The starting design was an antibody Fv set against a mostly helical patch of LsrG, the autoinducer 2-degrading protein from Pseudomonadota.

Target sequence: MYVVTVTFDVKGAFYDAFLRLVKKNASLSKEETGCRQFDVCTDNANNQVFLYEKYDSRQAFEHHLVTAHFFSFEQACIGKLDNKKVQCFEEIWPLQEE

Starting design: VH: EVQLVQSGAEVKKPGSSVKVSCKASGGTFSKYAFSWVRQAPGQGLEWMGVILIDFDVTNYAQKFQGRVTITADESTSTAYMELSSLRSEDTAVYYCARTKSSGIWGVFGYWGQGTLVTVSS VL: NFMLTQPHSVSESPGKTVTISCTRSSGDIGTGFVQWYQQRPGSAPTTVIYENNKRPSGVPDRFSGSIDSSSNSASLTISGLKTEDEADYYCQSYDYSVTSPVFGGGTKLTVL

With each chain numbered sequentially, heavy CDR-H2 lay across target F71, S72 and Q75, while heavy CDR-H3 hydrogen-bonded to the backbone of target V66 and A68. Light-chain aromatics covered target H63, L65 and V66. However believable they look, all structures and binding effects here were computed rather than measured.

The first candidate, light E51S, replaced a CDR-L2 glutamate that only grazed target H63. It underperformed the start in silico. No reliable pose emerged, so the contacts could not explain why.

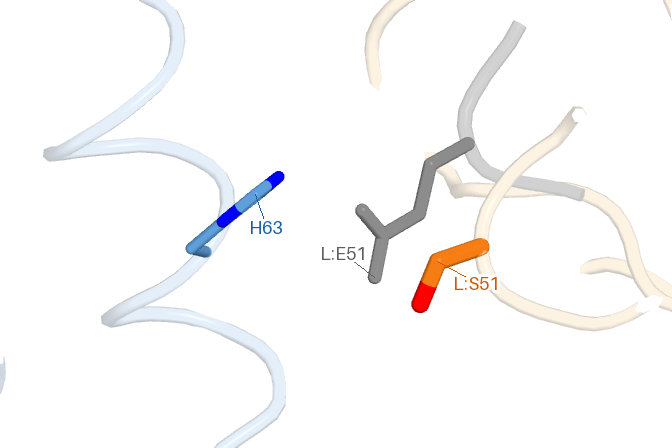
Light E51S beside target H63, with the old side chain gray, the new one orange and target residues blue. Here and below, any dashes link polar atoms that lie close in one sampled model; the text goes by what most predictions agree on, which may be fewer bonds.

Light Y96R changed a CDR-L3 tyrosine resting on target L65. The modelled interaction got stronger, making this the incumbent, the design on which further replacements were built. Arginine kept the L65 contact and added a salt bridge to target E74, probably the main benefit. Heavy D54 also paired with target K24.

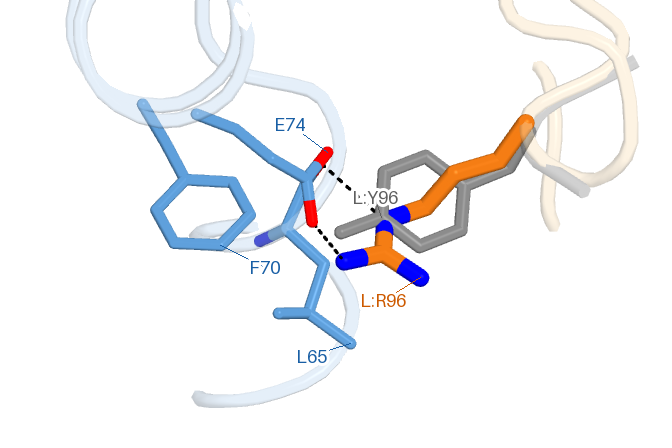
Light Y96R near target L65, F70 and E74, with the old binder laid onto the new pose.

Heavy G103D put a side chain on a CDR-H3 glycine whose backbone bonded to that of target A68. This candidate underperformed the incumbent in silico. The bond survived, but CDR-H2 contacts shifted and heavy D54 lost target K24, so the cost may have been indirect.

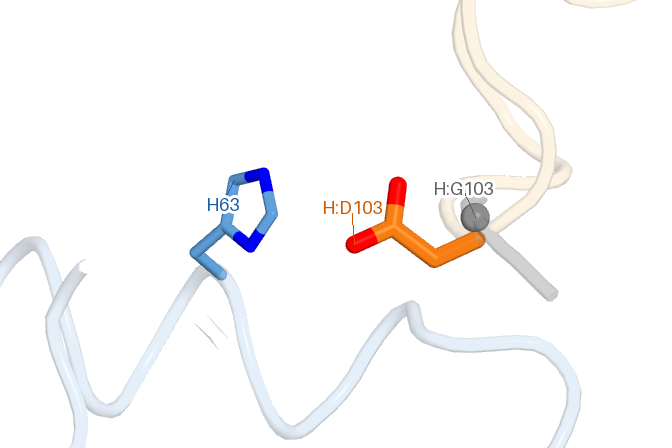
Heavy G103D shown with target H63.

Light T99R replaced a CDR-L3 threonine that scarcely reached target F71 and Q75. It outperformed the incumbent in silico and was kept. Arginine lay against target F71 and E74 and hydrogen-bonded to Q75, which also gained a bond to the heavy T58 backbone. The longer side chain apparently spanned a gap that threonine could not.

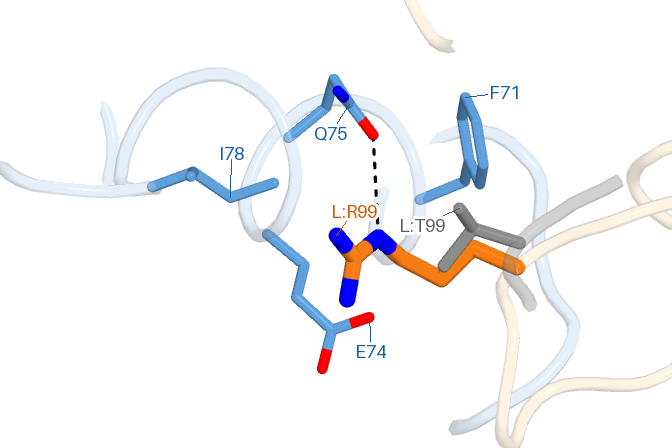
Light T99R among target F71, E74, Q75 and I78.

Next came heavy L52G/F55S/G103N. The leucine had touched target F71 and S72, the phenylalanine target L21 and S72, and the glycine the target A68 backbone. The modelled interaction became much weaker, and no trustworthy pose was found. Stripping hydrophobic bulk from CDR-H2 was a plausible cause, though the replacements were not separated.

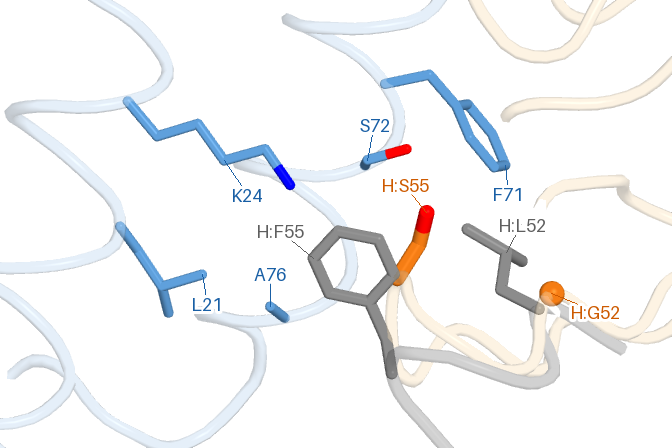
Heavy F55S and L52G laid onto the earlier pose, near target L21, K24, F71 and S72.

Heavy N59Q/W105M was combined with light R96Y. The asparagine had met target Q75, the tryptophan target V66, A68 and F71, and the arginine target L65 and E74. In silico, the combination underperformed. Glutamine touched F71 and Q75, and methionine preserved the V66 backbone bond, but tyrosine held only L65. Given the earlier result at light 96, losing the E74 salt bridge probably contributed.

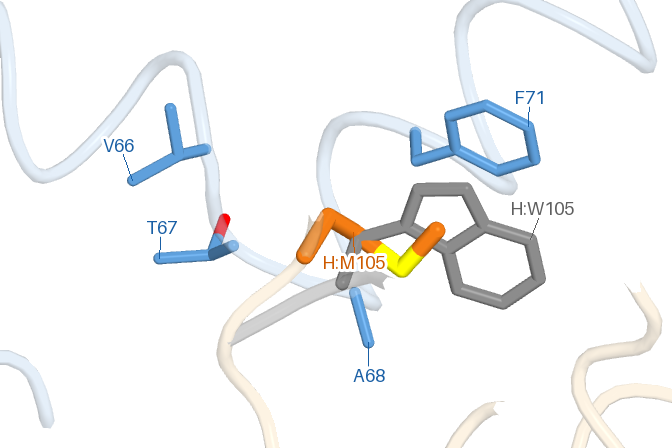
Heavy W105M against target V66, T67, A68 and F71.

Light R96L changed only that arginine, the partner of target L65 and E74. The modelled interaction weakened sharply. Leucine touched target L65 and V66 but could not pair with E74, and heavy T58 and N59 lost hold of target Q75. Hydrophobic contact seemed a poor substitute for the charge.

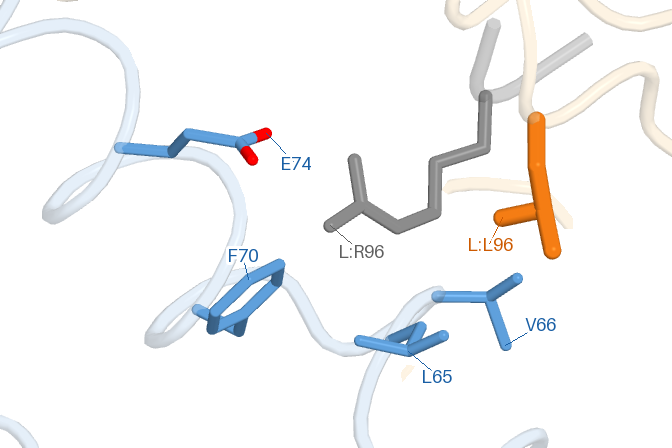
Light R96L with target L65, V66, F70 and E74.

Heavy F55I/W105D replaced the phenylalanine on target L21 and S72 and the tryptophan that covered target A68 and F71 while bonding to V66. It underperformed by a wide margin in silico and could not be placed with confidence. Aspartate would be expected to suit that nonpolar surface poorly, although either lost ring could have mattered.

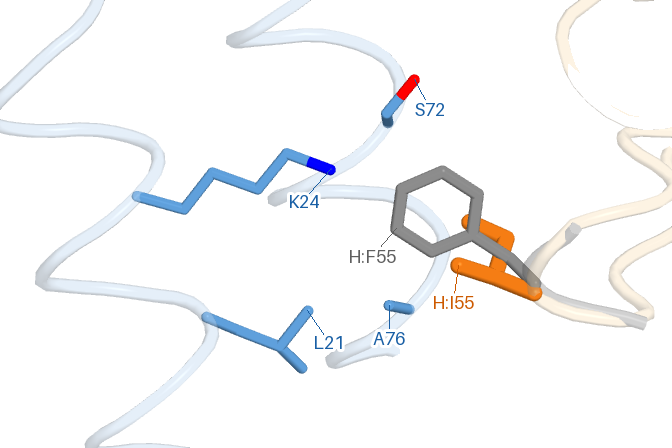
Heavy F55I laid onto the earlier pose, near target L21, K24, S72 and A76.

In heavy L52V/T58N/G106I, the leucine had contacted target F71 and S72, the threonine backbone had bonded to target Q75, and the glycine had no steady partner. The modelled interaction strengthened, and all three were carried forward. Valine kept F71, asparagine kept the backbone bond, and isoleucine reached target V66, while heavy F55 traded target L21 for L28 and H69. Added cover over V66 was an appealing explanation, but no candidate isolated it.

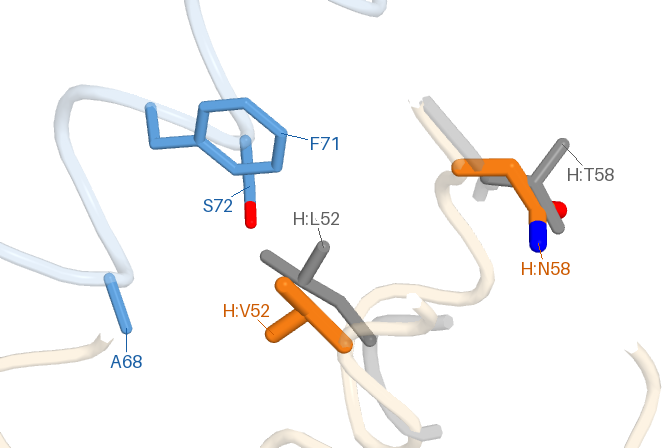
Heavy L52V and T58N near target A68, F71 and S72, with the old binder laid onto the new pose.

Light Y94R exchanged a CDR-L3 tyrosine lying against target V66. The result was a far weaker modelled interaction. Arginine merely brushed target L65 and V66, suggesting that a flexible, charged side chain could not stand in for a ring on this hydrophobic spot.

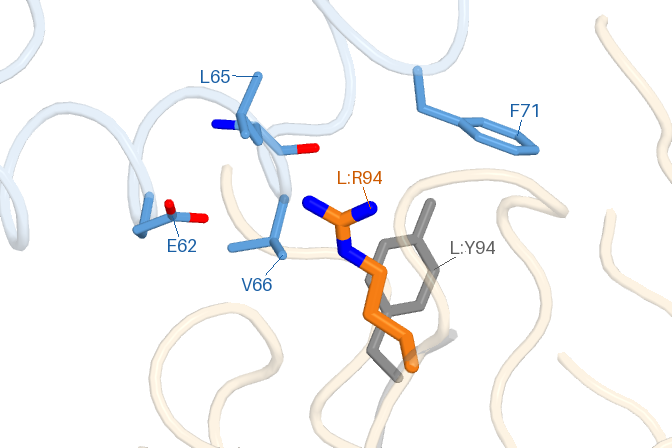
Light Y94R near target E62, L65, V66 and F71.

Heavy G103E came with light R99K. The glycine had bonded to target A68, while the arginine had engaged target F71, E74 and Q75. The pair outperformed the incumbent in silico and took its place. Glutamate retained the backbone bond and leaned on target T67, and lysine traded the Q75 hydrogen bond for a salt bridge to E74. Either could have supplied the gain, and aspartate's earlier result did not amount to a ban on acids at heavy 103.

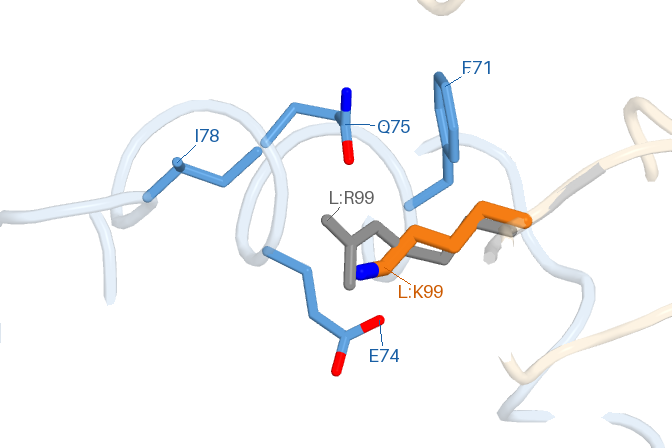
Light R99K among target F71, E74, Q75 and I78.

Heavy I104M with light Y94F altered an isoleucine touching target H63, V66 and T67 and the tyrosine on V66. This time the modelled interaction got weaker. Methionine lost T67, while phenylalanine stayed on V66. The branched side chain may have fitted better, though the missing tyrosine hydroxyl could also have counted.

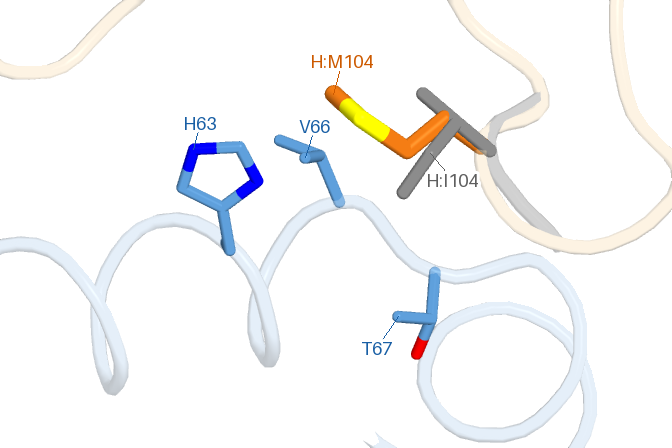
Heavy I104M against target H63, V66 and T67.

Heavy I106L swapped the isoleucine on target V66 for its isomer, and underperformed in silico. Leucine still touched V66, but the neighbouring heavy W105 lost its backbone bond to that residue. Side-chain shape here probably helped position the loop.

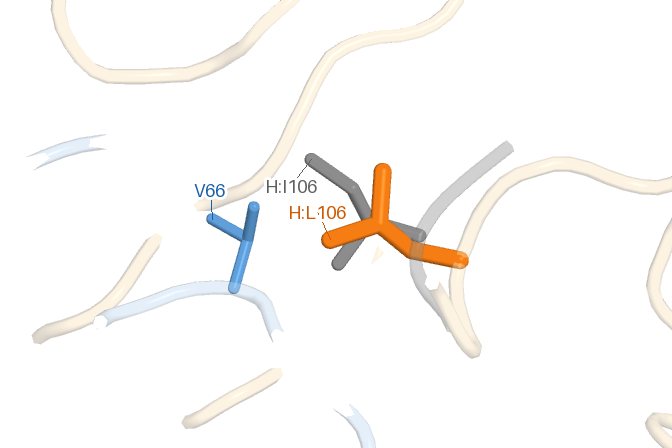
Heavy I106L beside target V66.

Heavy V52T/I106M plus light T31I changed residues that sat on target F71, on V66 and at the fringe of E62, respectively. The modelled interaction was much weaker. Those contacts persisted, and the new threonine even hydrogen-bonded to target S72, but heavy W105 again lost its backbone bond. That echoed the leucine result at heavy 106, although a polar group beside F71 may have added a penalty.

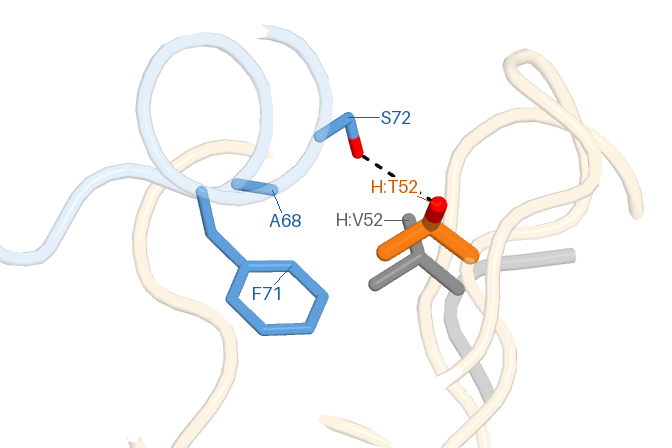
Heavy V52T near target A68, F71 and S72.

Heavy V50K/E103Q was joined with light K99Y. The valine had touched target F71, the glutamate target T67 and A68, and the lysine target F71 and E74. This candidate greatly underperformed in silico. Heavy K50 found no stable contact, glutamine lost T67, and tyrosine made hydrogen bonds to target E74 and Q75 in place of the salt bridge. Heavy V52 also left F71, so uncovering that ring was likely part of the cost.

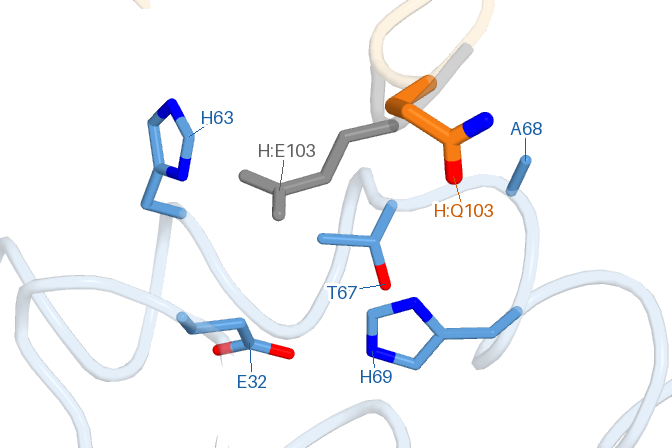
Heavy E103Q with target E32, H63, T67, A68 and H69.

Heavy S102G removed a CDR-H3 side chain that only skimmed target A68. The modelled interaction was essentially unchanged, and the incumbent stayed. Glycine was just as peripheral, suggesting that the serine contributed little.

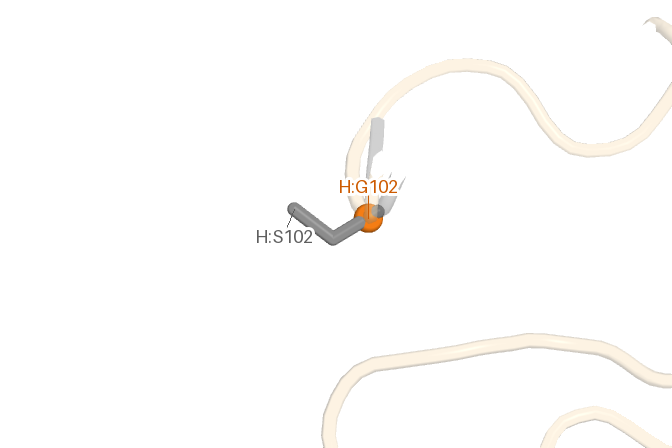
Heavy S102G, with no target residue close enough to be drawn.

The best design overall carried heavy L52V/T58N/G103E/G106I and light Y96R/T99K, and it far outperformed the start in silico.

Final design: VH: EVQLVQSGAEVKKPGSSVKVSCKASGGTFSKYAFSWVRQAPGQGLEWMGVIVIDFDVNNYAQKFQGRVTITADESTSTAYMELSSLRSEDTAVYYCARTKSSEIWIVFGYWGQGTLVTVSS VL: NFMLTQPHSVSESPGKTVTISCTRSSGDIGTGFVQWYQQRPGSAPTTVIYENNKRPSGVPDRFSGSIDSSSNSASLTISGLKTEDEADYYCQSYDRSVKSPVFGGGTKLTVL

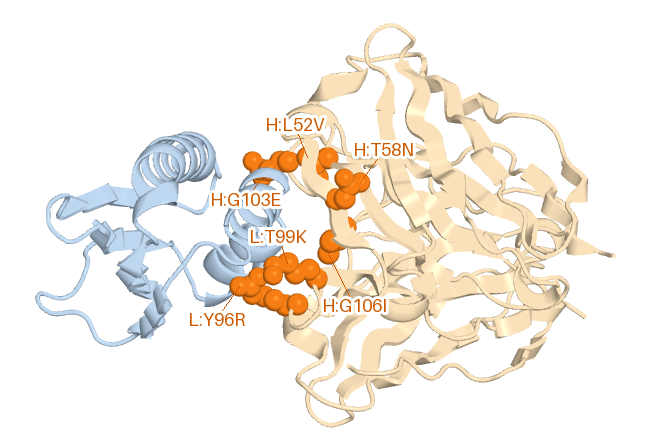
The whole final complex, with the target pale blue, the binder pale orange and side chains that differ from the start as orange spheres.

Taken together, the predictions favored hydrophobic cover over target V66 and F71. Heavy V50, V52, V57 and W105 surrounded F71, while heavy I104 and I106 and the rings of light F33 and Y94 enclosed V66. Heavy F55 extended the interface toward target K24, L28, H69 and S72. Backbone bonds from heavy 103 and 105 to target A68 and V66 anchored CDR-H3, with isoleucine preferred over leucine at heavy 106. Near target E74, the predictions favored long, positively charged side chains, namely arginine at light 96 and lysine or arginine at light 99.

They disfavored removing the charge at light 96, and putting arginine at light 94, serine at light 51 or aspartate at heavy 103. On the less direct evidence of combined replacements, they also argued against stripping the hydrophobic side chains from heavy 52 and 55, or placing charges at heavy 50 and 105.